# Editing a nanobody against an antibiotic biosynthesis monooxygenase

A methionine in the C-terminal loop of an actinomycete antibiotic biosynthesis monooxygenase offered a flexible, nonpolar side chain for a binder to pack against. Together with a nearby helix and strands, it formed the site addressed here by a nanobody (VHH). All structures and binding outcomes below came from prediction, and none was measured.

Target sequence: MSEVRLTGQLICTDAHELAVVEEHLPDHIARTRAELGCLAFSVDQTREPLIWQVSERFADPAAFATHQERVASNERGQATAGIERRYSVDGMPATDS

Starting nanobody: QVQLVETGGGLVQPGGSLRLSCTASGFPVGSYIMNWVRQAPGKGLEWLSGIFWGGGLVYYADSVKGRFTISRDNAKNTLYLQMNSLQPDDTAVYFCARWNLTGGKLFVDYWGQGTQVTVSS

Folding the sequences together gives this model.
């Protein structure tokens, strides 16, 4: 019942940032989908080539937080850290502790 | 050793603004998921907003989205909550809380003492 959903856009400013996203994205998707608490994960390029639509679903807040910890600590997450994200997150306040 | 101290509460008229501060001791505030929680008189806890470690991914409860803004200043080891367009039903004690992720579980391990916000004409 405590499902966490993230939706939003990853917004590249130039071809360099786009190339960084394209380089790392296949491995990122594969590893994220293999996480036990990942229910759905997609990153799809829009009609505007620099803009990517992101959609994520995780089983609970702990699964989402674990995913965020992994992304923050790995080389791919660090390589894309400067790229603008306009995200909305629902479900994070956990009611069952 | 770990301590969270909220300040900035007070009496404000409807439509007014306040900025709450939560100063942390004993740990870097940027290394944990930090939250603002409030408790109105006679009611349970309401989880308002949180901010993740690192790049600062944030989330908000629907009741405060668009009016409240969470932020963090790592140099001052301080968490903030900017509250705009305050109304009487925002009257509550406001707490900051540190979430801990251990063993696949996410829980509050430290609370602040709270700061009173009263919205009244």
């Amino acid at each position: 019942m405590s499902e966490v959903r993230l939706t939003g856009q990853l917004i590249c400013t130039d071809a360099h940032e786009l190339a960084v996203v394209e380089e790392h994205l296949p491995d990122h998707i594969a590893r994220t989908r293999a996480e036990l608490g990942c229910l759905a994960f997609s990153v799809d390029q829009t009609r505007e080539p620099l803009i990517w639509q992101v959609s994520e679903r995780f089983a609970d807040p702990a699964a989402f937080a674990t995913h965020q910890e992994r992304v923050a600590s790995n080389e791919r997450g660090q390589a894309t850290a400067g790229i603008e994200r306009r995200y909305s997150v629902d479900g994070m306040p956990a009611t069952d502790s | 050793q770990v301590q969270l101290v909220e300040t900035g509460g007070g009496l404000v008229q409807p439509g007014g603004s306040l900025r709450l501060s939560c100063t942390a001791s004993g740990f870097p505030v940027g290394s944990y998921i930090m939250n603002w929680v409030r408790q109105a008189p006679g009611k349970g806890l309401e989880w308002l907003s949180g901010i993740f470690w690192g790049g600062g991914l944030v989330y908000y409860a629907d009741s405060v989205k668009g009016r409240f803004t969470i932020s963090r200043d790592n140099a001052k080891n301080t968490l903030y909550l900017q509250m705009n367009s305050l109304q009487p039903d925002d009257t509550a004690v406001y707490f900051c809380a540190r979430w801990n992720l251990t063993g696949g579980k996410l829980f509050v391990d430290y609370w602040g003492q709270g700061t009173q916000v009263t919205v009244s004409s």

Residues were numbered sequentially along each chain, without an antibody numbering scheme. In the starting model, the binder's CDR2 loop laid F52, W53, L57 and Y59 across the target's helix, strands and M92. In CDR3, binder W99 also met target M92, while binder L101 and L106 rested on the helix.

1. The first design carried W99M in CDR3, replacing the tryptophan that lay against target M92. The predicted effect was positive, and the edit was carried forward. The new methionine only grazed target T95, so added contact did not explain the gain. A slimmer, more flexible side chain may have been easier to accommodate beside the target's loop.

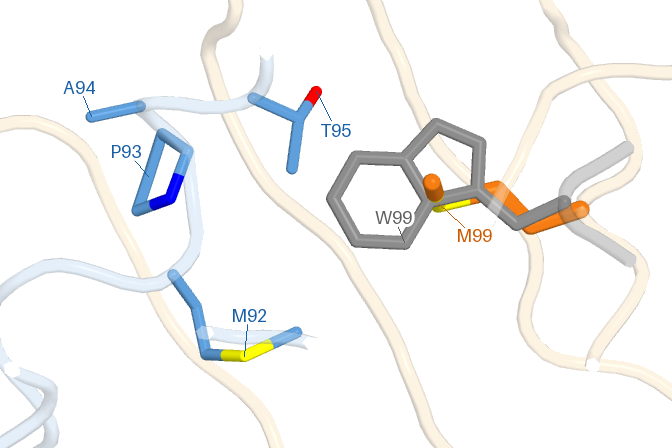
Binder edit W99M is shown with the old side chain in gray, the new one in orange, and target M92, P93, A94 and T95 in blue. Throughout, dashed lines are the polar contacts of just the one model drawn; the text follows the consensus of the predictions, so the two can differ.

2. The edit V58I enlarged a CDR2 valine that made only glancing contact with target V89. It was computed to be neutral, and the W99M design remained the best so far. Isoleucine brushed the same target residue just as lightly, suggesting that its extra carbon found nothing useful to cover.

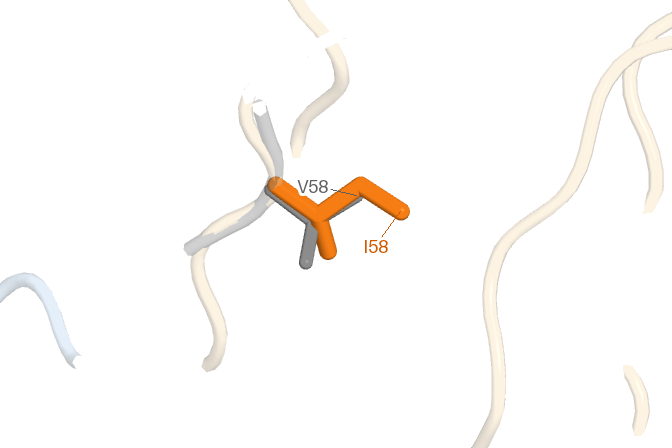
Binder edit V58I is shown with no target residue near enough to be drawn.

3. Next, F52Q and W53L were combined in CDR2. The phenylalanine had packed against target F64, A65, Q68 and M92, and the tryptophan against target Q68 and E69. The pair was strongly disfavored by the calculation and was dropped. The nanobody could not be placed reliably, so its new contacts were unknown. Broad aromatic rings probably covered the helix better than a polar amide and a smaller aliphatic group, although the effects of the edits could not be separated.

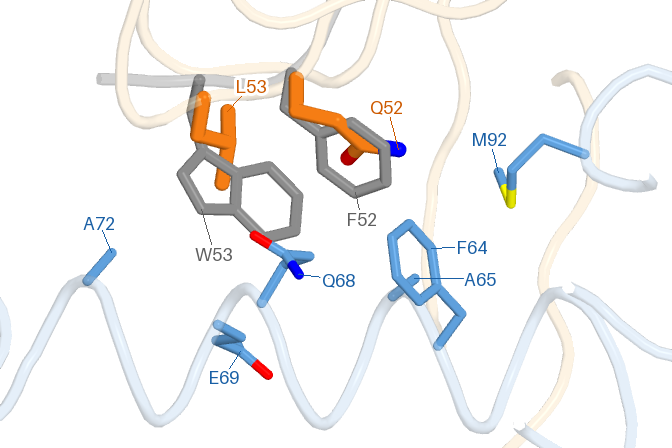
Binder edits F52Q and W53L are overlaid on the earlier design's pose beside target F64, A65, Q68, E69 and M92.

4. In L57I, an isomer replaced the CDR2 leucine that touched target L6, F64, Q68, Y87 and V89. The design was about level by the score, and leucine was retained. Isoleucine still met target F64, Q68 and Y87 but no longer packed on L6 or V89, perhaps because it branches closer to the backbone. Those particular strand contacts appeared dispensable in this pose.

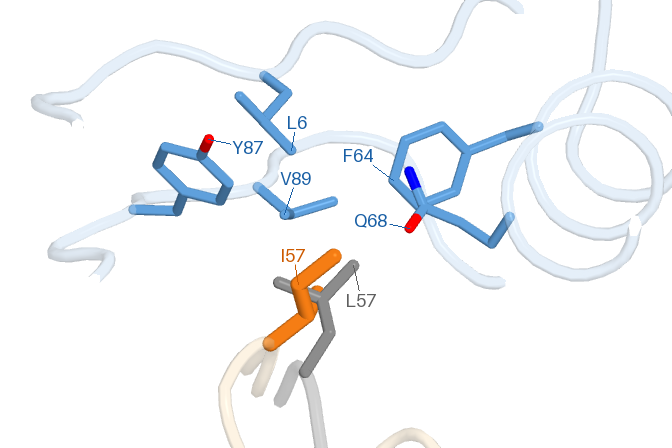
Binder edit L57I is shown among target L6, F64, Q68, Y87 and V89.

5. This design paired V58A in CDR2 with L106H in CDR3. The valine had skimmed target V89, whereas the leucine had rested on P61, A62 and A65 of the target helix. The predicted effect was strongly negative, and neither edit was kept. No dependable binding geometry emerged. Proline and alanine side chains offer no hydrogen bonding partner to a polar histidine, which made L106H the likelier cause, though V58A could have contributed.

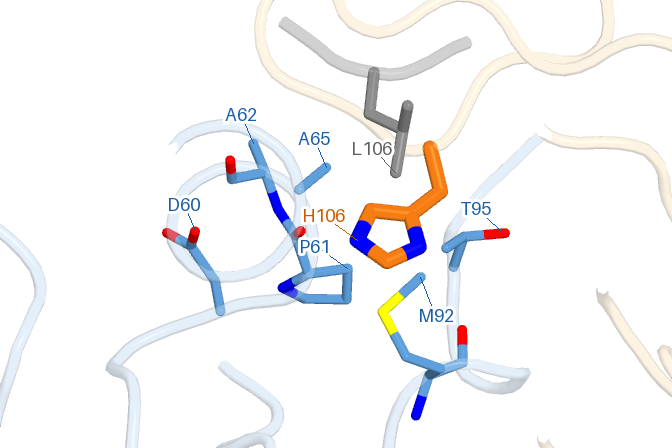
Binder edit L106H is superimposed on the earlier design's pose near target P61, A62, A65 and M92.

6. The edits G30S and Y59V were made together. The CDR1 glycine had no consistent contact with the target, while the CDR2 tyrosine lay against target V89, M92 and P93. The result was far superior by the score and became the best design so far, now carrying G30S, Y59V and W99M. The serine likewise made no lasting contact, but the valine packed on target Y87 and V89, and the nanobody shifted. In the binder's framework, W47 gained target V89 and M92, and L45 reached target A94. Meanwhile binder F52 left target M92, and binder L57 left target L6 and F64. Removing the bulky tyrosine plausibly let the framework settle against the target, but neither edit was tested alone.

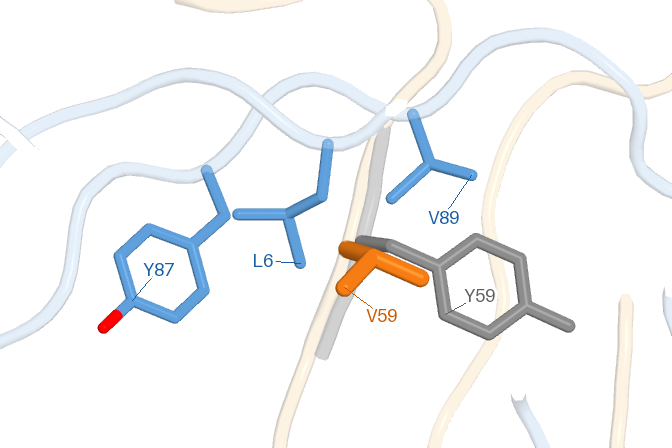
Binder edit Y59V is shown with the old binder laid onto the new pose, beside target L6, Y87 and V89.

7. The edit L57T put a small polar residue in place of the CDR2 leucine, which now lay against target Q68 and Y87. It was computed to be unfavorable and was not adopted. Threonine kept the packing on target Y87 and formed a hydrogen bond to Q68, but binder K65 lost its hydrogen bond to target S88. The new bond apparently did not repay that loss and the reduction in nonpolar surface.

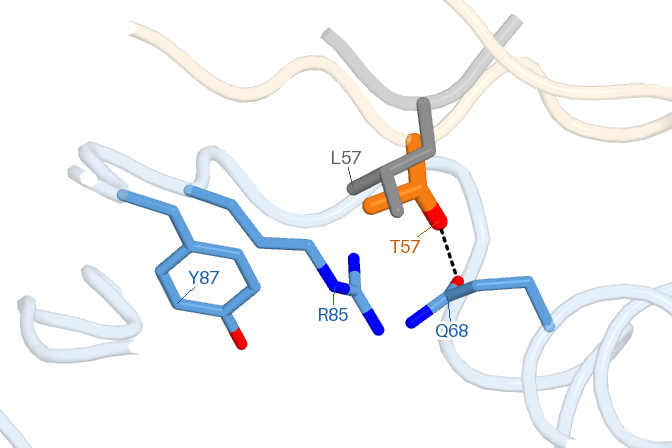
Binder edit L57T is shown with target Q68, R85 and Y87.

8. In CDR2, F52I was joined by L57V. The phenylalanine had covered target F64, A65 and Q68, and the leucine target Q68 and Y87. These edits were predicted to destabilize the complex severely and were discarded. The model gave no trustworthy placement. Both replacements were smaller and branched next to the backbone, so either may have fallen short of the surface around target Q68.

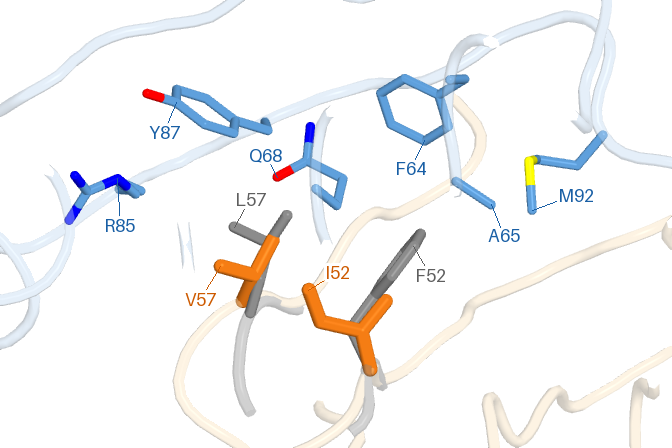
Binder edits F52I and L57V are laid onto the earlier design's pose with target F64, A65, Q68 and Y87.

9. With V108K, a lysine replaced a CDR3 valine that lightly touched target T95 and D96. The calculation strongly disfavored it, and valine stayed. A salt bridge to target D96 might have seemed possible, but no reliable complex was obtained. The valine's faint contacts did not explain so large a loss. It may have supported the shape of CDR3 in a way that a long, charged side chain could not.

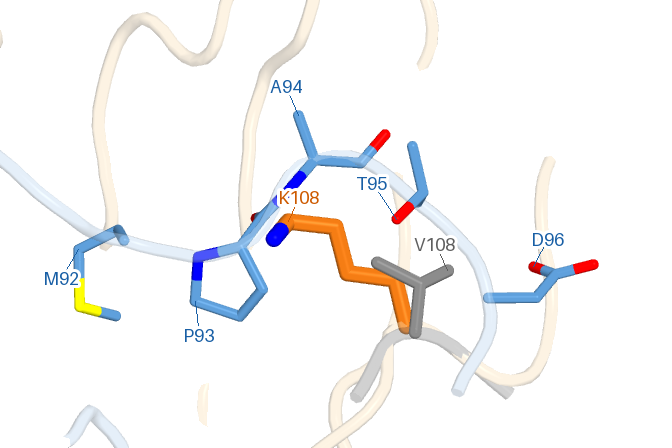
Binder edit V108K is overlaid on the earlier design's pose alongside target M92 through D96.

10. The next design introduced aromatic rings through L57Y in CDR2 and M99F in CDR3. The leucine had touched target Q68 and Y87, and the methionine, in the shifted pose, packed on target M92 and P93. The design was far inferior by the score and was set aside. Its position on the target was uncertain. Rigid rings may have crowded spaces that suited aliphatic chains, but the blame could not be assigned to either edit.

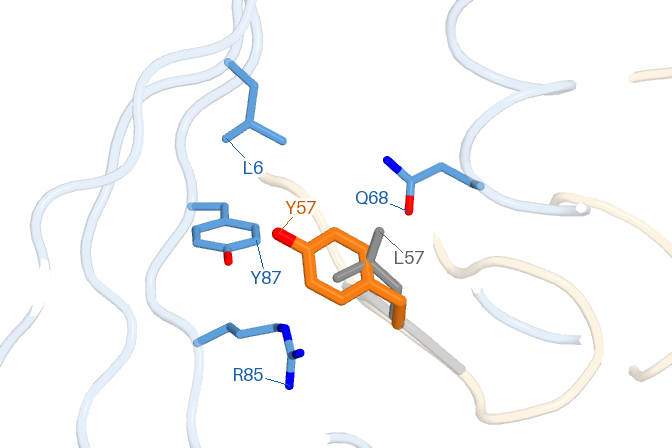
Binder edit L57Y is placed on the earlier design's pose near target L6, Q68, R85 and Y87.

11. The edit L57V was then made alone, shortening the side chain that met target Q68 and Y87. Its predicted effect was strongly negative, so leucine was kept. No convincing pose was found. This edit was thus sufficient to account for the outcome of design 8, leaving the cost of F52I unknown. Reach probably mattered: the larger isoleucine had been tolerated, albeit in the earlier pose, and threonine, similar in size to valine, may have offset part of its shortness with a hydrogen bond.

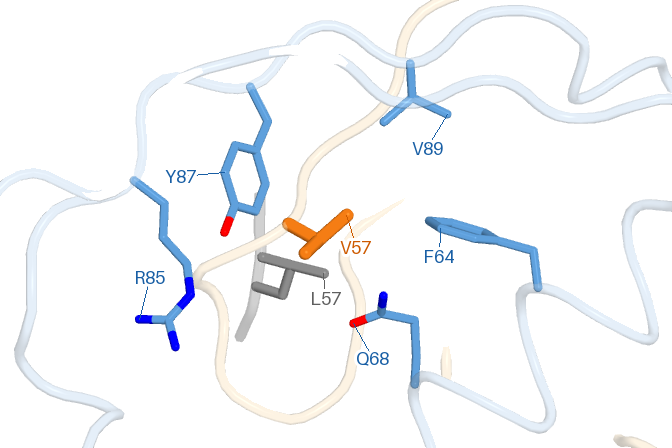
Binder edit L57V is shown with target F64, Q68, R85, Y87 and V89.

12. Tyrosines entered both CDR2 and CDR3 through V59Y and M99Y. The valine had rested on target Y87 and V89, and the methionine on target M92 and P93. The combination was computed to be highly unfavorable and was rejected. Binder Y59 packed on target V89 and M92, while binder Y99 scarcely reached target A94. The nanobody moved, so that its W47 traded target V89 and M92 for P93 and its L45 lost target A94. Binder F52 regained target M92, and binder L57 regained target F64. This resemblance to the starting interface, with binder S30 still present, supported the idea that bulk at position 59 governed the pose, although M99Y may have shared responsibility.

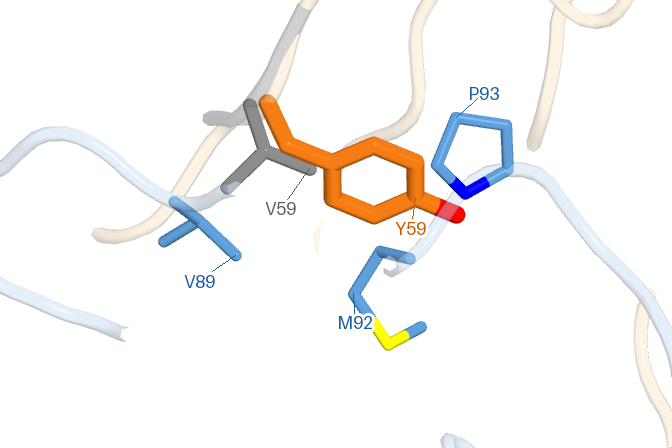
Binder edit V59Y is shown with the old binder superimposed on the new pose, near target V89, M92 and P93.

13. The edit L106W enlarged the CDR3 leucine that sat against target P61, A65 and P93. It was predicted to destabilize the complex greatly and was not carried forward. The variant had no well-defined pose. Leucine had bridged the target's helix and loop, and the space between them was probably too tight for an indole ring.

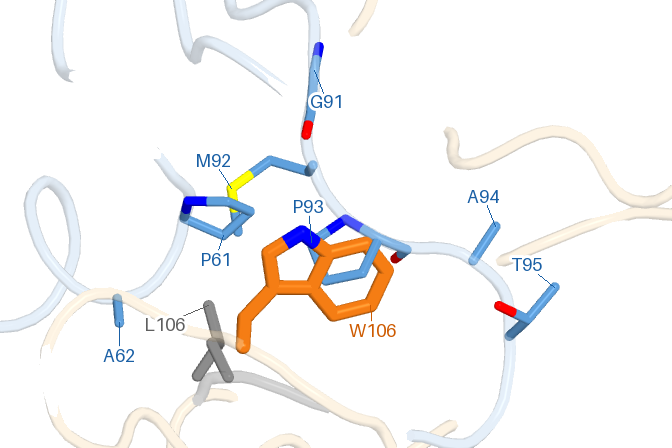
Binder edit L106W is laid onto the earlier design's pose beside target P61, A62 and G91 through T95.

14. In W53N, a small amide replaced the CDR2 tryptophan that covered target A65 and E69. The design was much inferior by the score, and tryptophan was retained. Asparagine only brushed target E69 and A72. Although binder L106 gained target A62, binder V59, M99 and F107 lost their packing on target Y87, M92 and S97, respectively. Such scattered losses suggested that the large ring on the helix helped to steady the whole interface.

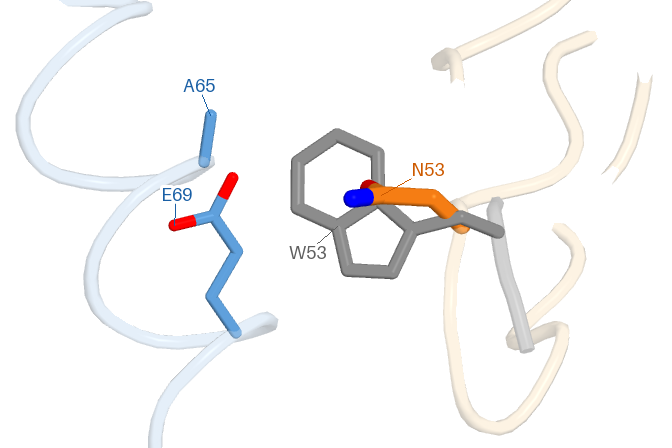
Binder edit W53N is shown next to target A65 and E69.

15. This design combined L57N in CDR2 with L101M in CDR3. The first leucine had contacted target Q68 and Y87, and the second target A62 and A65. The pair was heavily disfavored by the calculation, and both leucines stayed. New contacts could not be assigned with confidence. A polar asparagine plausibly packed poorly against target Y87, but the effect of the milder change to methionine remained unresolved.

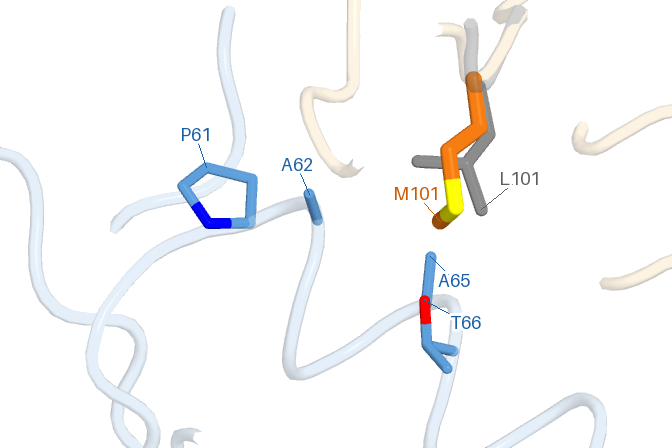
Binder edit L101M is overlaid on the earlier design's pose with target P61, A62, A65 and T66.

16. The edits F52A and L101Q both faced the target helix, where the CDR2 phenylalanine had met F64, A65 and Q68 and the CDR3 leucine had met A62 and A65. Their predicted effect was large and negative, and they were dropped. The nanobody found no reliable position. Removing a ring and making a leucine polar would each be expected to reduce nonpolar cover around target A65, and either could have caused the loss.

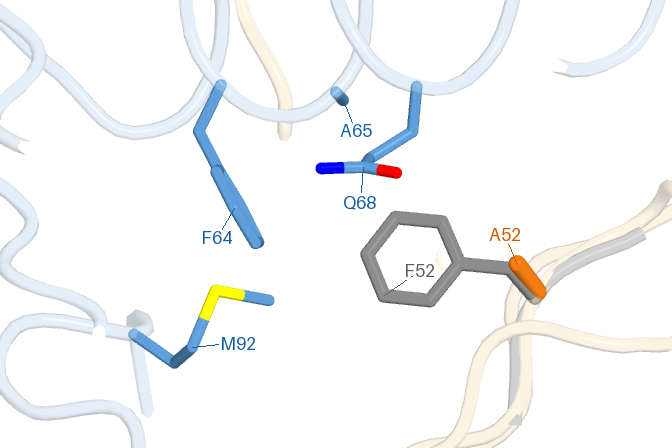
Binder edit F52A is superimposed on the earlier design's pose near target F64, A65, Q68 and M92.

17. Within CDR3, L101F accompanied L106W. Binder L101 had packed on target A62 and A65, and binder L106 on target P61, A65 and P93. The design was computed to be very unfavorable, leaving the best design so far unchanged. Again no credible pose emerged. Because L106W alone had also brought a large loss, this result said little about phenylalanine at position 101.

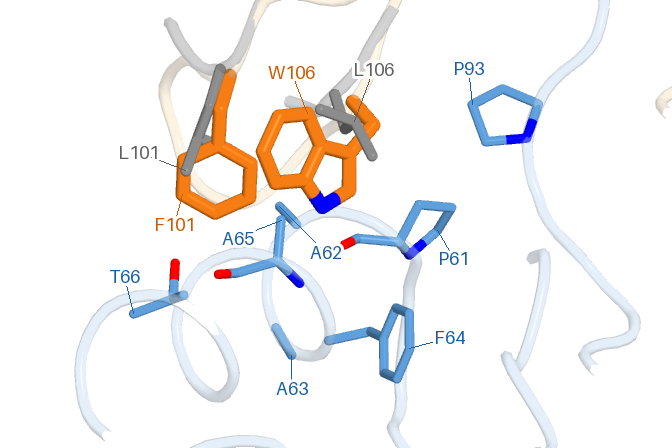
Binder edits L101F and L106W are placed on the earlier design's pose beside target P61 through T66 and P93.

18. The edit P28T in CDR1 was paired with F107K in CDR3. The proline had no persistent target contact, and the phenylalanine lay against the target's terminal S97. The predicted effect was about neutral, and the edits were not adopted. Threonine likewise made no regular contact, and lysine still packed on target S97, although binder W111 lost its hydrogen bond to target D96. The tip of the target's tail appeared undemanding about its partners.

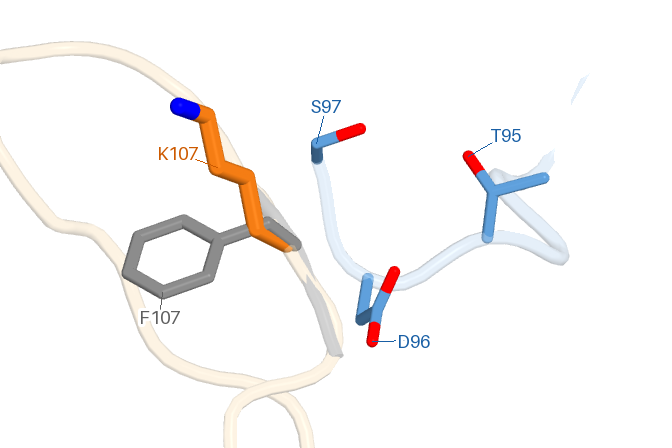
Binder edit F107K is shown with target T95, D96 and S97.

The best design overall was design 6, containing G30S, Y59V and W99M. It was far superior to the starting nanobody by the score, and its interface was predicted with moderate confidence.

Final nanobody: QVQLVETGGGLVQPGGSLRLSCTASGFPVSSYIMNWVRQAPGKGLEWLSGIFWGGGLVVYADSVKGRFTISRDNAKNTLYLQMNSLQPDDTAVYFCARMNLTGGKLFVDYWGQGTQVTVSS

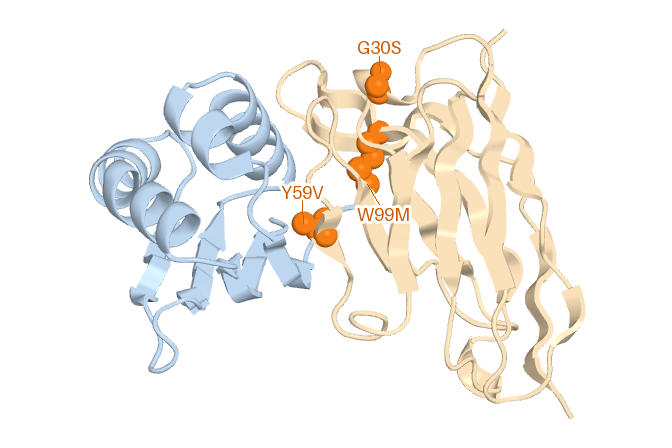
The whole final complex is shown with the target in pale blue, the binder in pale orange, and the side chains that differ from the start as orange spheres.

The predictions favored a binder that covered the target helix with nonpolar side chains of well-matched size. Binder F52, W53, L101 and L106 converged around target A65. Single edits supported tryptophan over asparagine at position 53 and leucine over tryptophan at 106, whereas the case for a ring at 52 and leucine at 101 rested only on contacts and paired edits.

Along the target's strand and tail, the predictions favored aliphatic residues: leucine at binder position 57, a flexible methionine at 99 and, on the evidence of paired edits, a compact valine at 59. This arrangement engaged the framework extensively. Binder Y60 made backbone hydrogen bonds with target Y87 and V89, and binder D62 and K65 hydrogen bonded to target S88. Binder W47 covered target V89 and M92, while binder L45 and W111 met target A94.

The calculation disfavored shortening binder position 57, even with a hydrogen bond in exchange, and placing lysine at 108. It also disfavored designs with aromatic bulk at 99 or polar replacements for the residues covering the helix. The binder positions with some predicted latitude were 28, 107 and, for a conservative edit in the earlier pose, 58, all at or beyond the edge of the interface.